The target was a beta/gamma crystallin 'Greek key' domain-containing protein from Hyphomicrobiales.

Target sequence: MIFMTNRRLFQAFLLAASALALSGSAQAQMLTGPEIKELFSGNTVAGIYVAGNFFSEFHSSDGRALGDNGYTLNVDACWNTDGDKACYHYGQPKDRRTYCFTVEKNGDSYSLRTSDTGRLNAVASIEKGNPRNHTDGGKRWSCDDLMSRRGAVPHMARLK

Starting minibinder sequence: SMSDELKARLIIAYDQAQTYYLMLRIKLAKGDKKGVTNLDKKTKKLEKQFKKTKKKVEKNIEKFPEEDQKESRELIDLYNETLKKYKALR

The predicted pose of the binder on its target:
């Protein structure tokens, strides 16, 4: 992961990102949470990190991210959306580390930016389905605690 | 301030250069020749815009606060390194 340590550079970067968003380029679109879910779920997000590593992850509708996160094969990775962000969760439920990204469409590519800093983390493309045949490698893990919070009543509850 | 405004332009240019370099690597891996050609056009536009910003920075950099001078030079170096990597694949 490439890291800029200078505070002034970091502050200027945030201002520049805000100005860019306000300029509203017709060719760059920030995706909403529902758009991210539609785009990623059941498909493969494959790309390259700013650090240079390639990654490829099949985004299962059961909440698992199967494949190679660019550093290691996934053995416990979960994904979901939270607001207008794609979030990835690693580790056991008690000690999960969560990393969230905004997703910006740029032609047929997508820029993933860390949600807290706005820094570019990766550029990716979407592959329909699981063409790289990612599996869990015989390991089983569950993301149900992130996906199955079904205490909420469906859309009928928003009638207030 | 002028130093904050020019730094912001350098940051945007570096961000765009990183984006285009990563897009190039993906498109080359996929054999997307048309996508590479379109990206080369965008990169040439970026280079023209950056040249103007760099000239303004170089003309005024001694007037910037010392920290802004350091940051501006670092951003120019990062941009140049990124474009060098891009061109090495072209």
């Amino acid at each position: 992961m490439i890291f800029m340590t200078n505070r002034r550079l970091f502050q200027a970067f945030l201002l520049a990102a805000s100005a860019l968003a306000l300029s509203g380029s017709a060719q760059a679109q920030m995706l909403t949470g529902p758009e991210i879910k539609e785009l990623f779920s059941g498909n493969t997000v494959a790309g390259i990190y700013v650090a240079g590593n390639f990654f490829s992850e099949f985004h299962s509708s059961d909440g698992r991210a199967l494949g190679d996160n660019g550093y290691t094969l996934n053995v416990d990775a979960c994904w979901n959306t939270d607001g207008d962000k794609a979030c990835y969760h690693y580790g056991q439920p008690k000690d999960r580390r969560t990393y969230c990204f905004t997703v910006e469409k740029n032609g047929d590519s997508y820029s993933l930016r860390t949600s807290d800093t706005g820094r570019l983390n990766a550029v990716a493309s979407i592959e329909k389905g699981n063409p790289r045949n990612h599996t869990d490698g015989g390991k089983r893990w569950s993301c149900d605690d992130l996906m199955s919070r079904r205490g909420a009543v469906p859309h009928m509850a928003r009638l207030k | 301030s002028m130093s904050d405004e020019l730094k912001a332009r350098l940051i945007i240019a570096y961000d765009q250069a990183q984006t285009y370099y990563l897009m190039l690597r993906i498109k080359l891996a996929k054999g997307d020749k048309k996508g590479v050609t379109n990206l080369d056009k965008k990169t040439k536009k970026l280079e023209k815009q950056f040249k103007k910003t760099k000239k303004k920075v170089e003309k005024n950099i001694e007037k910037f606060p010392e920290e802004d001078q350091k940051e501006s030079r670092e951003l120019i170096d990062l941009y140049n390194e990124t474009l060098k990597k891009y061109k090495a694949l072209r």

All structures and binding outcomes described here were predicted by computation, and none was measured in an assay.

## Mutant 1: E71D

E71D shortened Glu71, a residue in the binder's helix 3 that had no steady contact with the target. Predicted affinity was essentially unchanged, so the starting sequence remained the working design. Asp71 found no partner either, which may explain the indifference, although binder Lys30 gained a hydrogen bond to target Ser125.

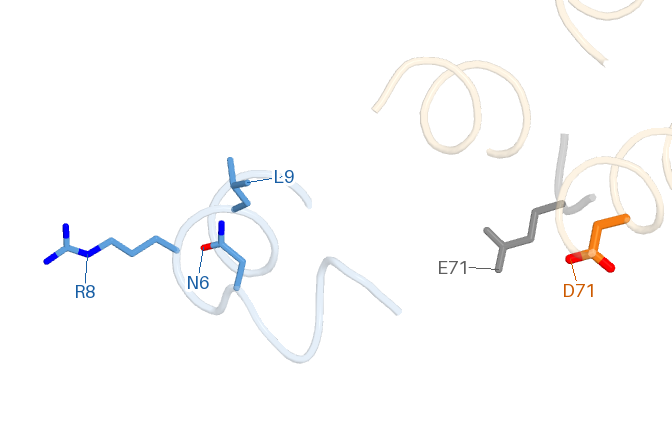
E71D with target Asn6, Arg8 and Leu9; close-ups show the old side chain in gray, the new one in orange and target residues in blue. Here and below, any dashes link polar atoms that lie close in one sampled model; a bond that most other predictions lack is treated as absent in the text.

## Mutant 2: L22F

Leu22, in the binder's helix 1, rested against target Ile48, Val50 and Val123, and L22F made it aromatic. Predicted affinity fell, and leucine stayed. The mutant could not be placed reliably on the target, so it is only an inference that the larger, rigid ring fitted this aliphatic patch poorly.

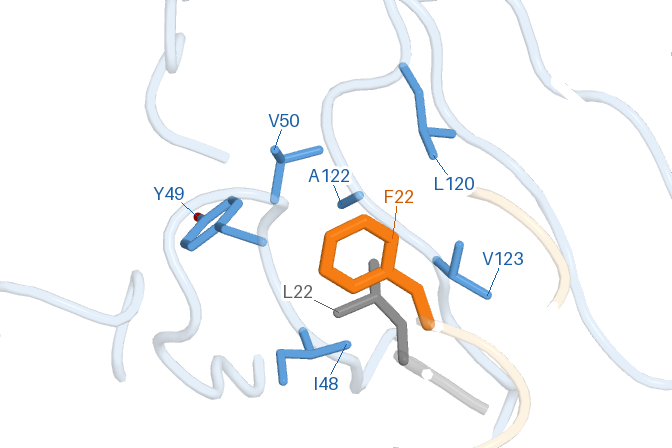
L22F with target Ile48, Val50 and Val123.

## Mutant 3: L75F

L75F made the same exchange in helix 3, where binder Leu75 had no lasting target contact. Predicted affinity held level, and the mutation was not kept. Phe75 did lie against target Ala12, but an alanine perhaps offered too little surface to matter.

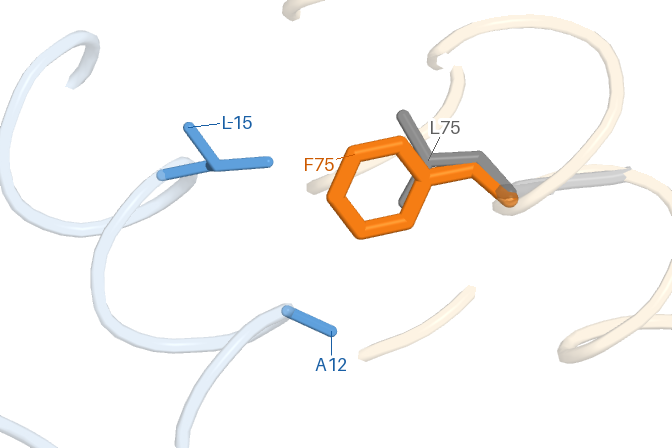
L75F with target Ala12 and Leu15, the old binder laid onto the new pose.

## Mutant 4: D4Y

Near the start of helix 1, D4Y put tyrosine in place of binder Asp4, which had no regular partner on the target. The mutation lowered predicted affinity and was dropped. No dependable binding arrangement emerged, and the contacts did not explain the loss.

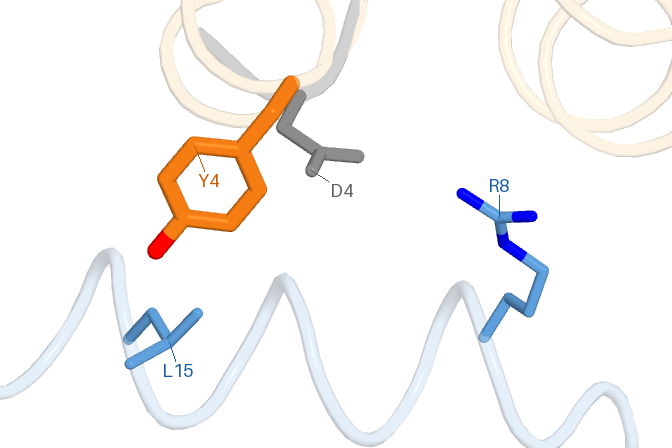
D4Y with target Arg8 and Leu15, the mutant laid onto the earlier design's pose.

## Mutant 5: D15S

Binder Asp15, in helix 1, formed a salt bridge with target Arg113, and D15S substituted a small, neutral side chain. Predicted affinity declined, so aspartate was retained. The mutant's position on the target was uncertain, but the likely cost was the charge pair, which a serine hydroxyl cannot reproduce.

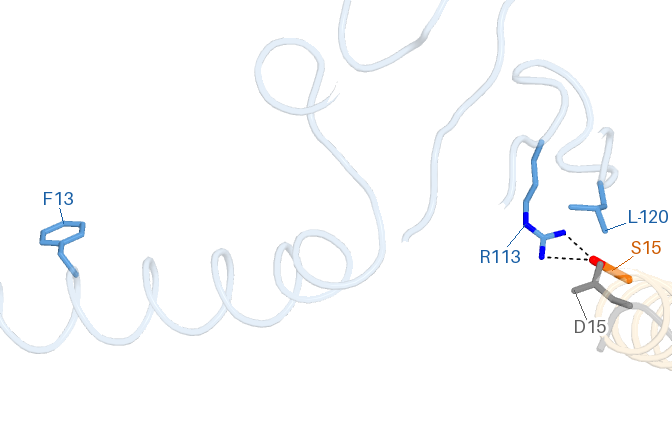
D15S with target Phe13, Arg113 and Leu120.

## Mutant 6: E71Y

E71Y replaced the binder's still unpaired Glu71 with an aromatic residue. Predicted affinity went down, and the working design stood. The complex was too uncertain for new contacts to be read. Since aspartate had been tolerated, either the loss of negative charge or the added bulk may have been responsible.

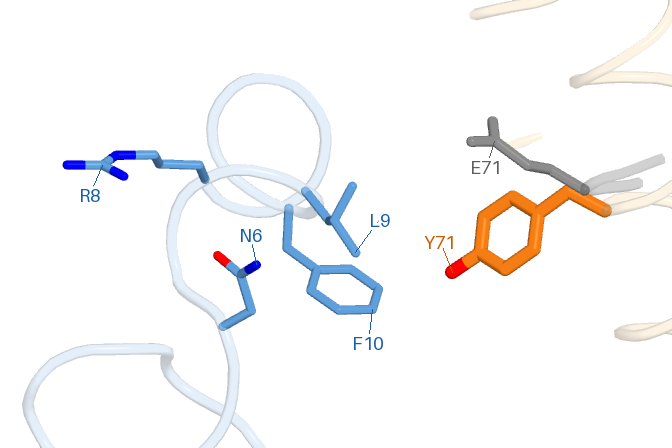
E71Y with target Asn6, Arg8, Leu9 and Phe10.

## Mutant 7: D68E

D68E lengthened binder Asp68, a helix 3 residue without a stable target contact. There was no appreciable change in predicted affinity, and the mutation was set aside. The binder shifted on the target, but Glu68 stayed unengaged, consistent with a swap that preserved charge and added no interaction.

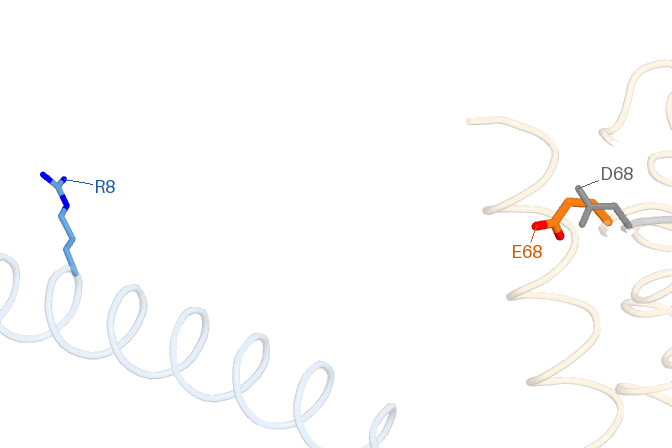
D68E with target Arg8.

## Mutant 8: D32R

Asp32, in a binder loop, sat close to the like charge of target Asp108. D32R turned it from negative to positive. Predicted affinity stayed about the same, and Asp32 remained.

Arg32 formed a salt bridge with target Asp108, and binder Lys30 gained a hydrogen bond to target Ser125. However, the binder moved and its Met23 lost contact with target Ser109, so gains and losses may have cancelled.

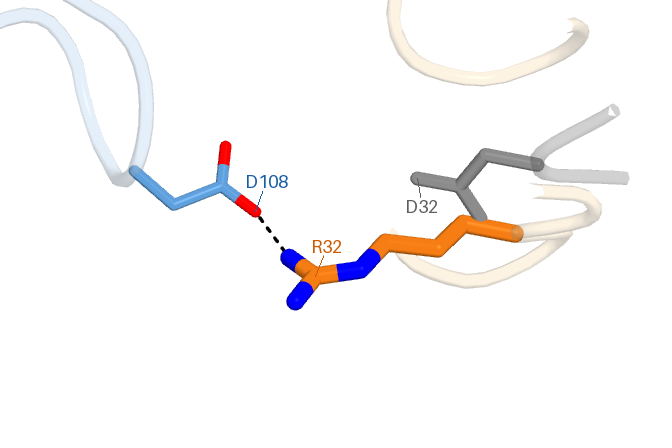
D32R with target Asp108.

## Mutant 9: K27R

Binder Lys27, in helix 1, made a salt bridge with target Asp108, and K27R exchanged one positive side chain for another. Predicted affinity fell, leaving lysine in place. No trustworthy pose was obtained. Charge alone was apparently insufficient here, perhaps because arginine's broad guanidinium group needs a different geometry from lysine's compact amine.

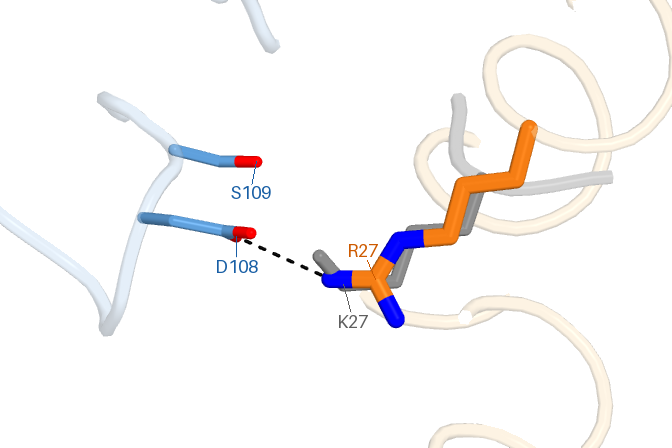
K27R with target Asp108 and Ser109.

## Mutant 10: K7R

K7R applied the same swap to binder Lys7, early in helix 1 and without a persistent target contact. Predicted affinity hardly moved, and the mutation was not adopted. Arg7 only grazed target Leu15, probably too lightly to help. The hydrogen bond from binder Lys30 to target Ser125 appeared here too.

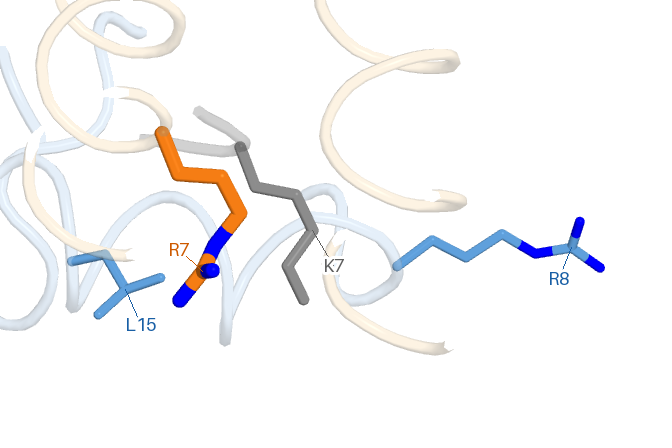
K7R with target Arg8 and Leu15.

## Mutant 11: K7I

K7I gave the same unengaged binder position a branched, hydrophobic side chain. Predicted affinity rose, and this mutant became the working design.

Ile7 packed against target Arg8. Nearby, binder Asp4 gained a salt bridge with target Arg7, and binder Ile11 settled against target Met4 and Arg8. An arginine has a hydrocarbon stem as well as a charged tip. Isoleucine could plausibly use that stem without the repulsion that lysine or arginine would meet, helping this end of helix 1 engage the target's N-terminal region.

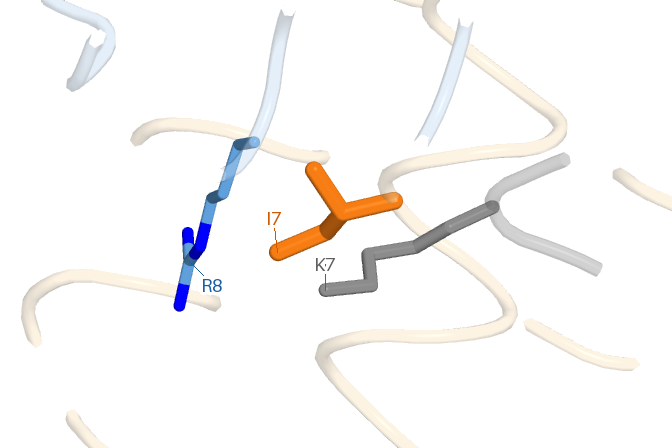
K7I with target Arg8.

## Mutant 12: K27Y

With Ile7 in place, K27Y substituted tyrosine for binder Lys27, the salt-bridge partner of target Asp108. The result was a fall in predicted affinity, and the mutation was discarded. Tyr27 merely brushed target Asp108 and Ser109, while binder Arg25 lost its packing against target Phe54. Together with K27R, this suggested that the site favored both the charge and the shape of lysine.

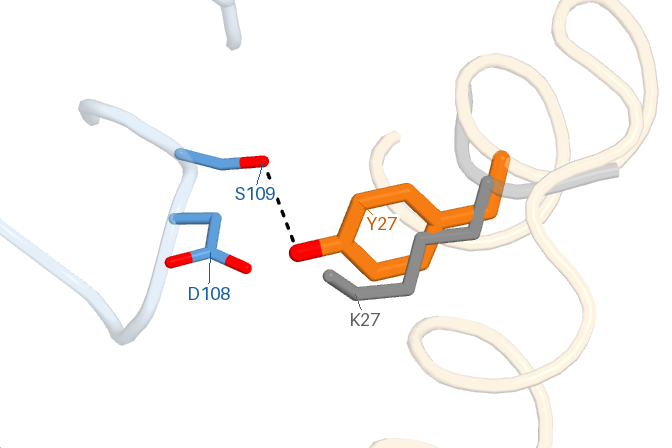
K27Y with target Asp108 and Ser109.

## Mutant 13: I12K

I12K introduced a charge in helix 1, where binder Ile12 lay against target Ala12 and Leu15. Predicted affinity was little affected, and isoleucine stayed. Lys12 made no steady contact, binder Ile11 parted from target Met4, and binder Leu75 and Leu78 came away from target Ile2. The contacts did not explain why these losses cost so little.

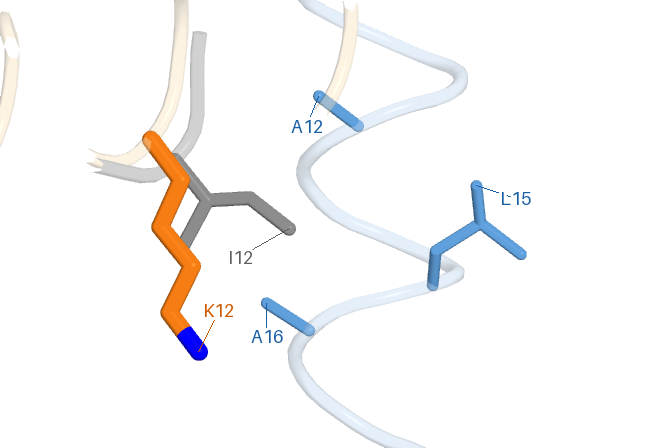
I12K with target Ala12, Leu15 and Ala16.

## Mutant 14: E71D with Ile7

In the working design, binder Glu71 now formed a salt bridge with target Arg8, giving E71D a different setting. Predicted affinity again remained level, and glutamate was kept. Asp71 preserved the bridge, suggesting that either acid could serve. Binder Asp4 lost its bridge to target Arg7, and binder Ile12 its contacts with target Ala12 and Leu15, at no evident cost.

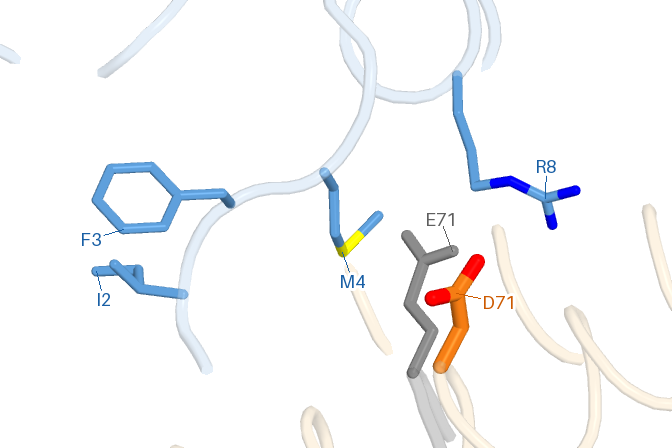
E71D with target Ile2, Phe3, Met4 and Arg8.

## Mutant 15: K30T

Binder Lys30, at the far end of helix 1, donated a hydrogen bond to target Ser125. K30T replaced it with a shorter polar residue. Predicted affinity fell sharply, and lysine was retained.

Thr30 had no stable target contact. Binder Ile26 also lost its packing against target Ala124, as did binder Leu75 against target Ile2. Threonine probably could not span the distance to the serine, and its branched side chain may also have unsettled the helix end.

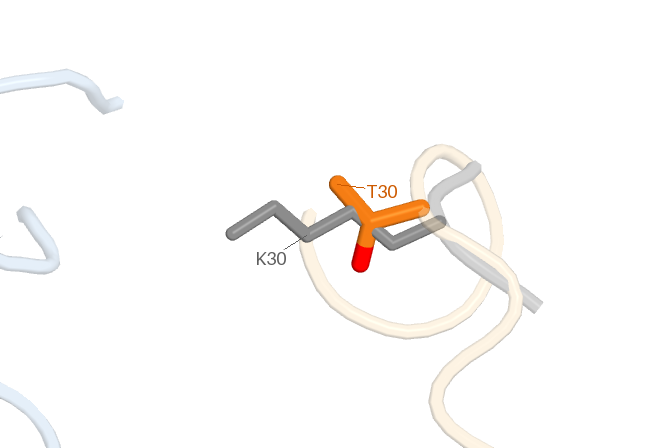
K30T with the old binder laid onto the new pose and no target residue near enough to draw.

## Mutant 16: T19I

Midway along helix 1, binder Thr19 made only glancing contact with target Ser111, Arg113, Leu120 and Val123. T19I exchanged its hydroxyl for an ethyl group. Predicted affinity rose by a large margin, and the mutation joined K7I in the working design.

Ile19 packed against target Leu120 and Val123. The larger, nonpolar side chain probably filled space that threonine had left open, extending the hydrophobic patch that binder Leu22 and Ile26 already formed around target Val123.

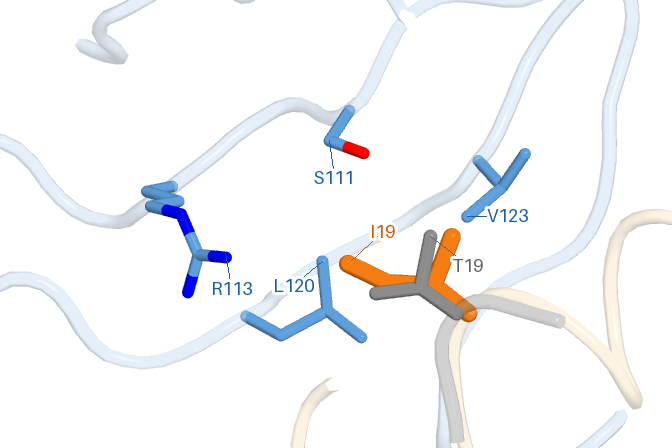
T19I with target Ser111, Arg113, Leu120 and Val123.

## Mutant 17: E71D with Ile7 and Ile19

Binder Glu71 was still paired with target Arg8 when E71D was made alongside both new isoleucines. Predicted affinity showed no real change, so the working design kept glutamate. Asp71 maintained the salt bridge, again implying that side-chain length mattered little between these two acids.

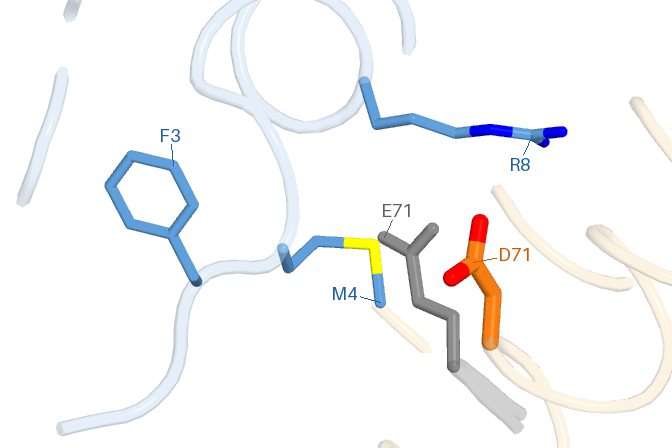
E71D with target Phe3, Met4 and Arg8.

## The resulting design

The best design of the series carried K7I and T19I. Its predicted affinity was far above that of the starting sequence, and its interface was modelled with confidence.

Final sequence: SMSDELIARLIIAYDQAQIYYLMLRIKLAKGDKKGVTNLDKKTKKLEKQFKKTKKKVEKNIEKFPEEDQKESRELIDLYNETLKKYKALR

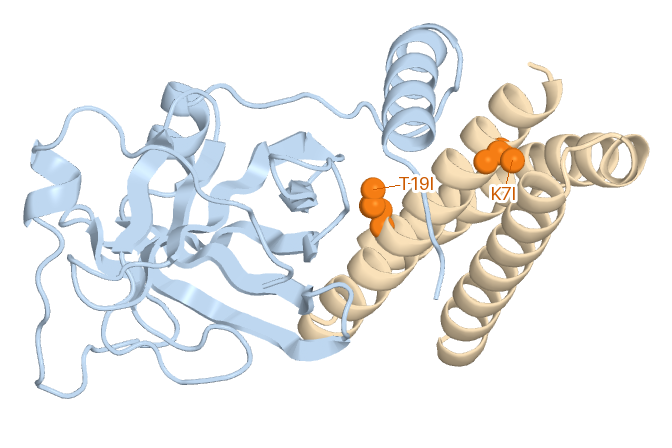
The whole final complex, with the target in pale blue, the binder in pale orange and the side chains that differ from the start as orange spheres.

## What the predictions favor

The predictions favored a binder whose helix 1 laid aliphatic side chains across the target's strands and adjoining loops. Binder Ile19, Leu22 and Ile26 together covered target Ile48, Val50, Leu120, Val123 and Ala124. Isoleucine was much preferred to threonine at position 19, and leucine was preferred to phenylalanine at 22. Around this patch, the favored polar residues were binder Asp15 for target Arg113, Lys27 for target Asp108, and especially Lys30 for target Ser125.

At the target's N-terminal region, the models favored a hydrophobic residue over a positive one at binder position 7, with Ile7 and Ile11 both lying against target Arg8. Binder Asp4, Asp68 and Glu71 surrounded that arginine with negative charge, and either acid served at 71.

The changes to avoid, on these predictions, were aromatic rings at binder positions 4, 22, 27 and 71, arginine at 27, and short neutral replacements for Asp15 or Lys30. An extra contact from Arg32 or Phe75 was not enough to raise predicted affinity, whereas both gains came from placing isoleucine where a polar side chain had been making little or no contact.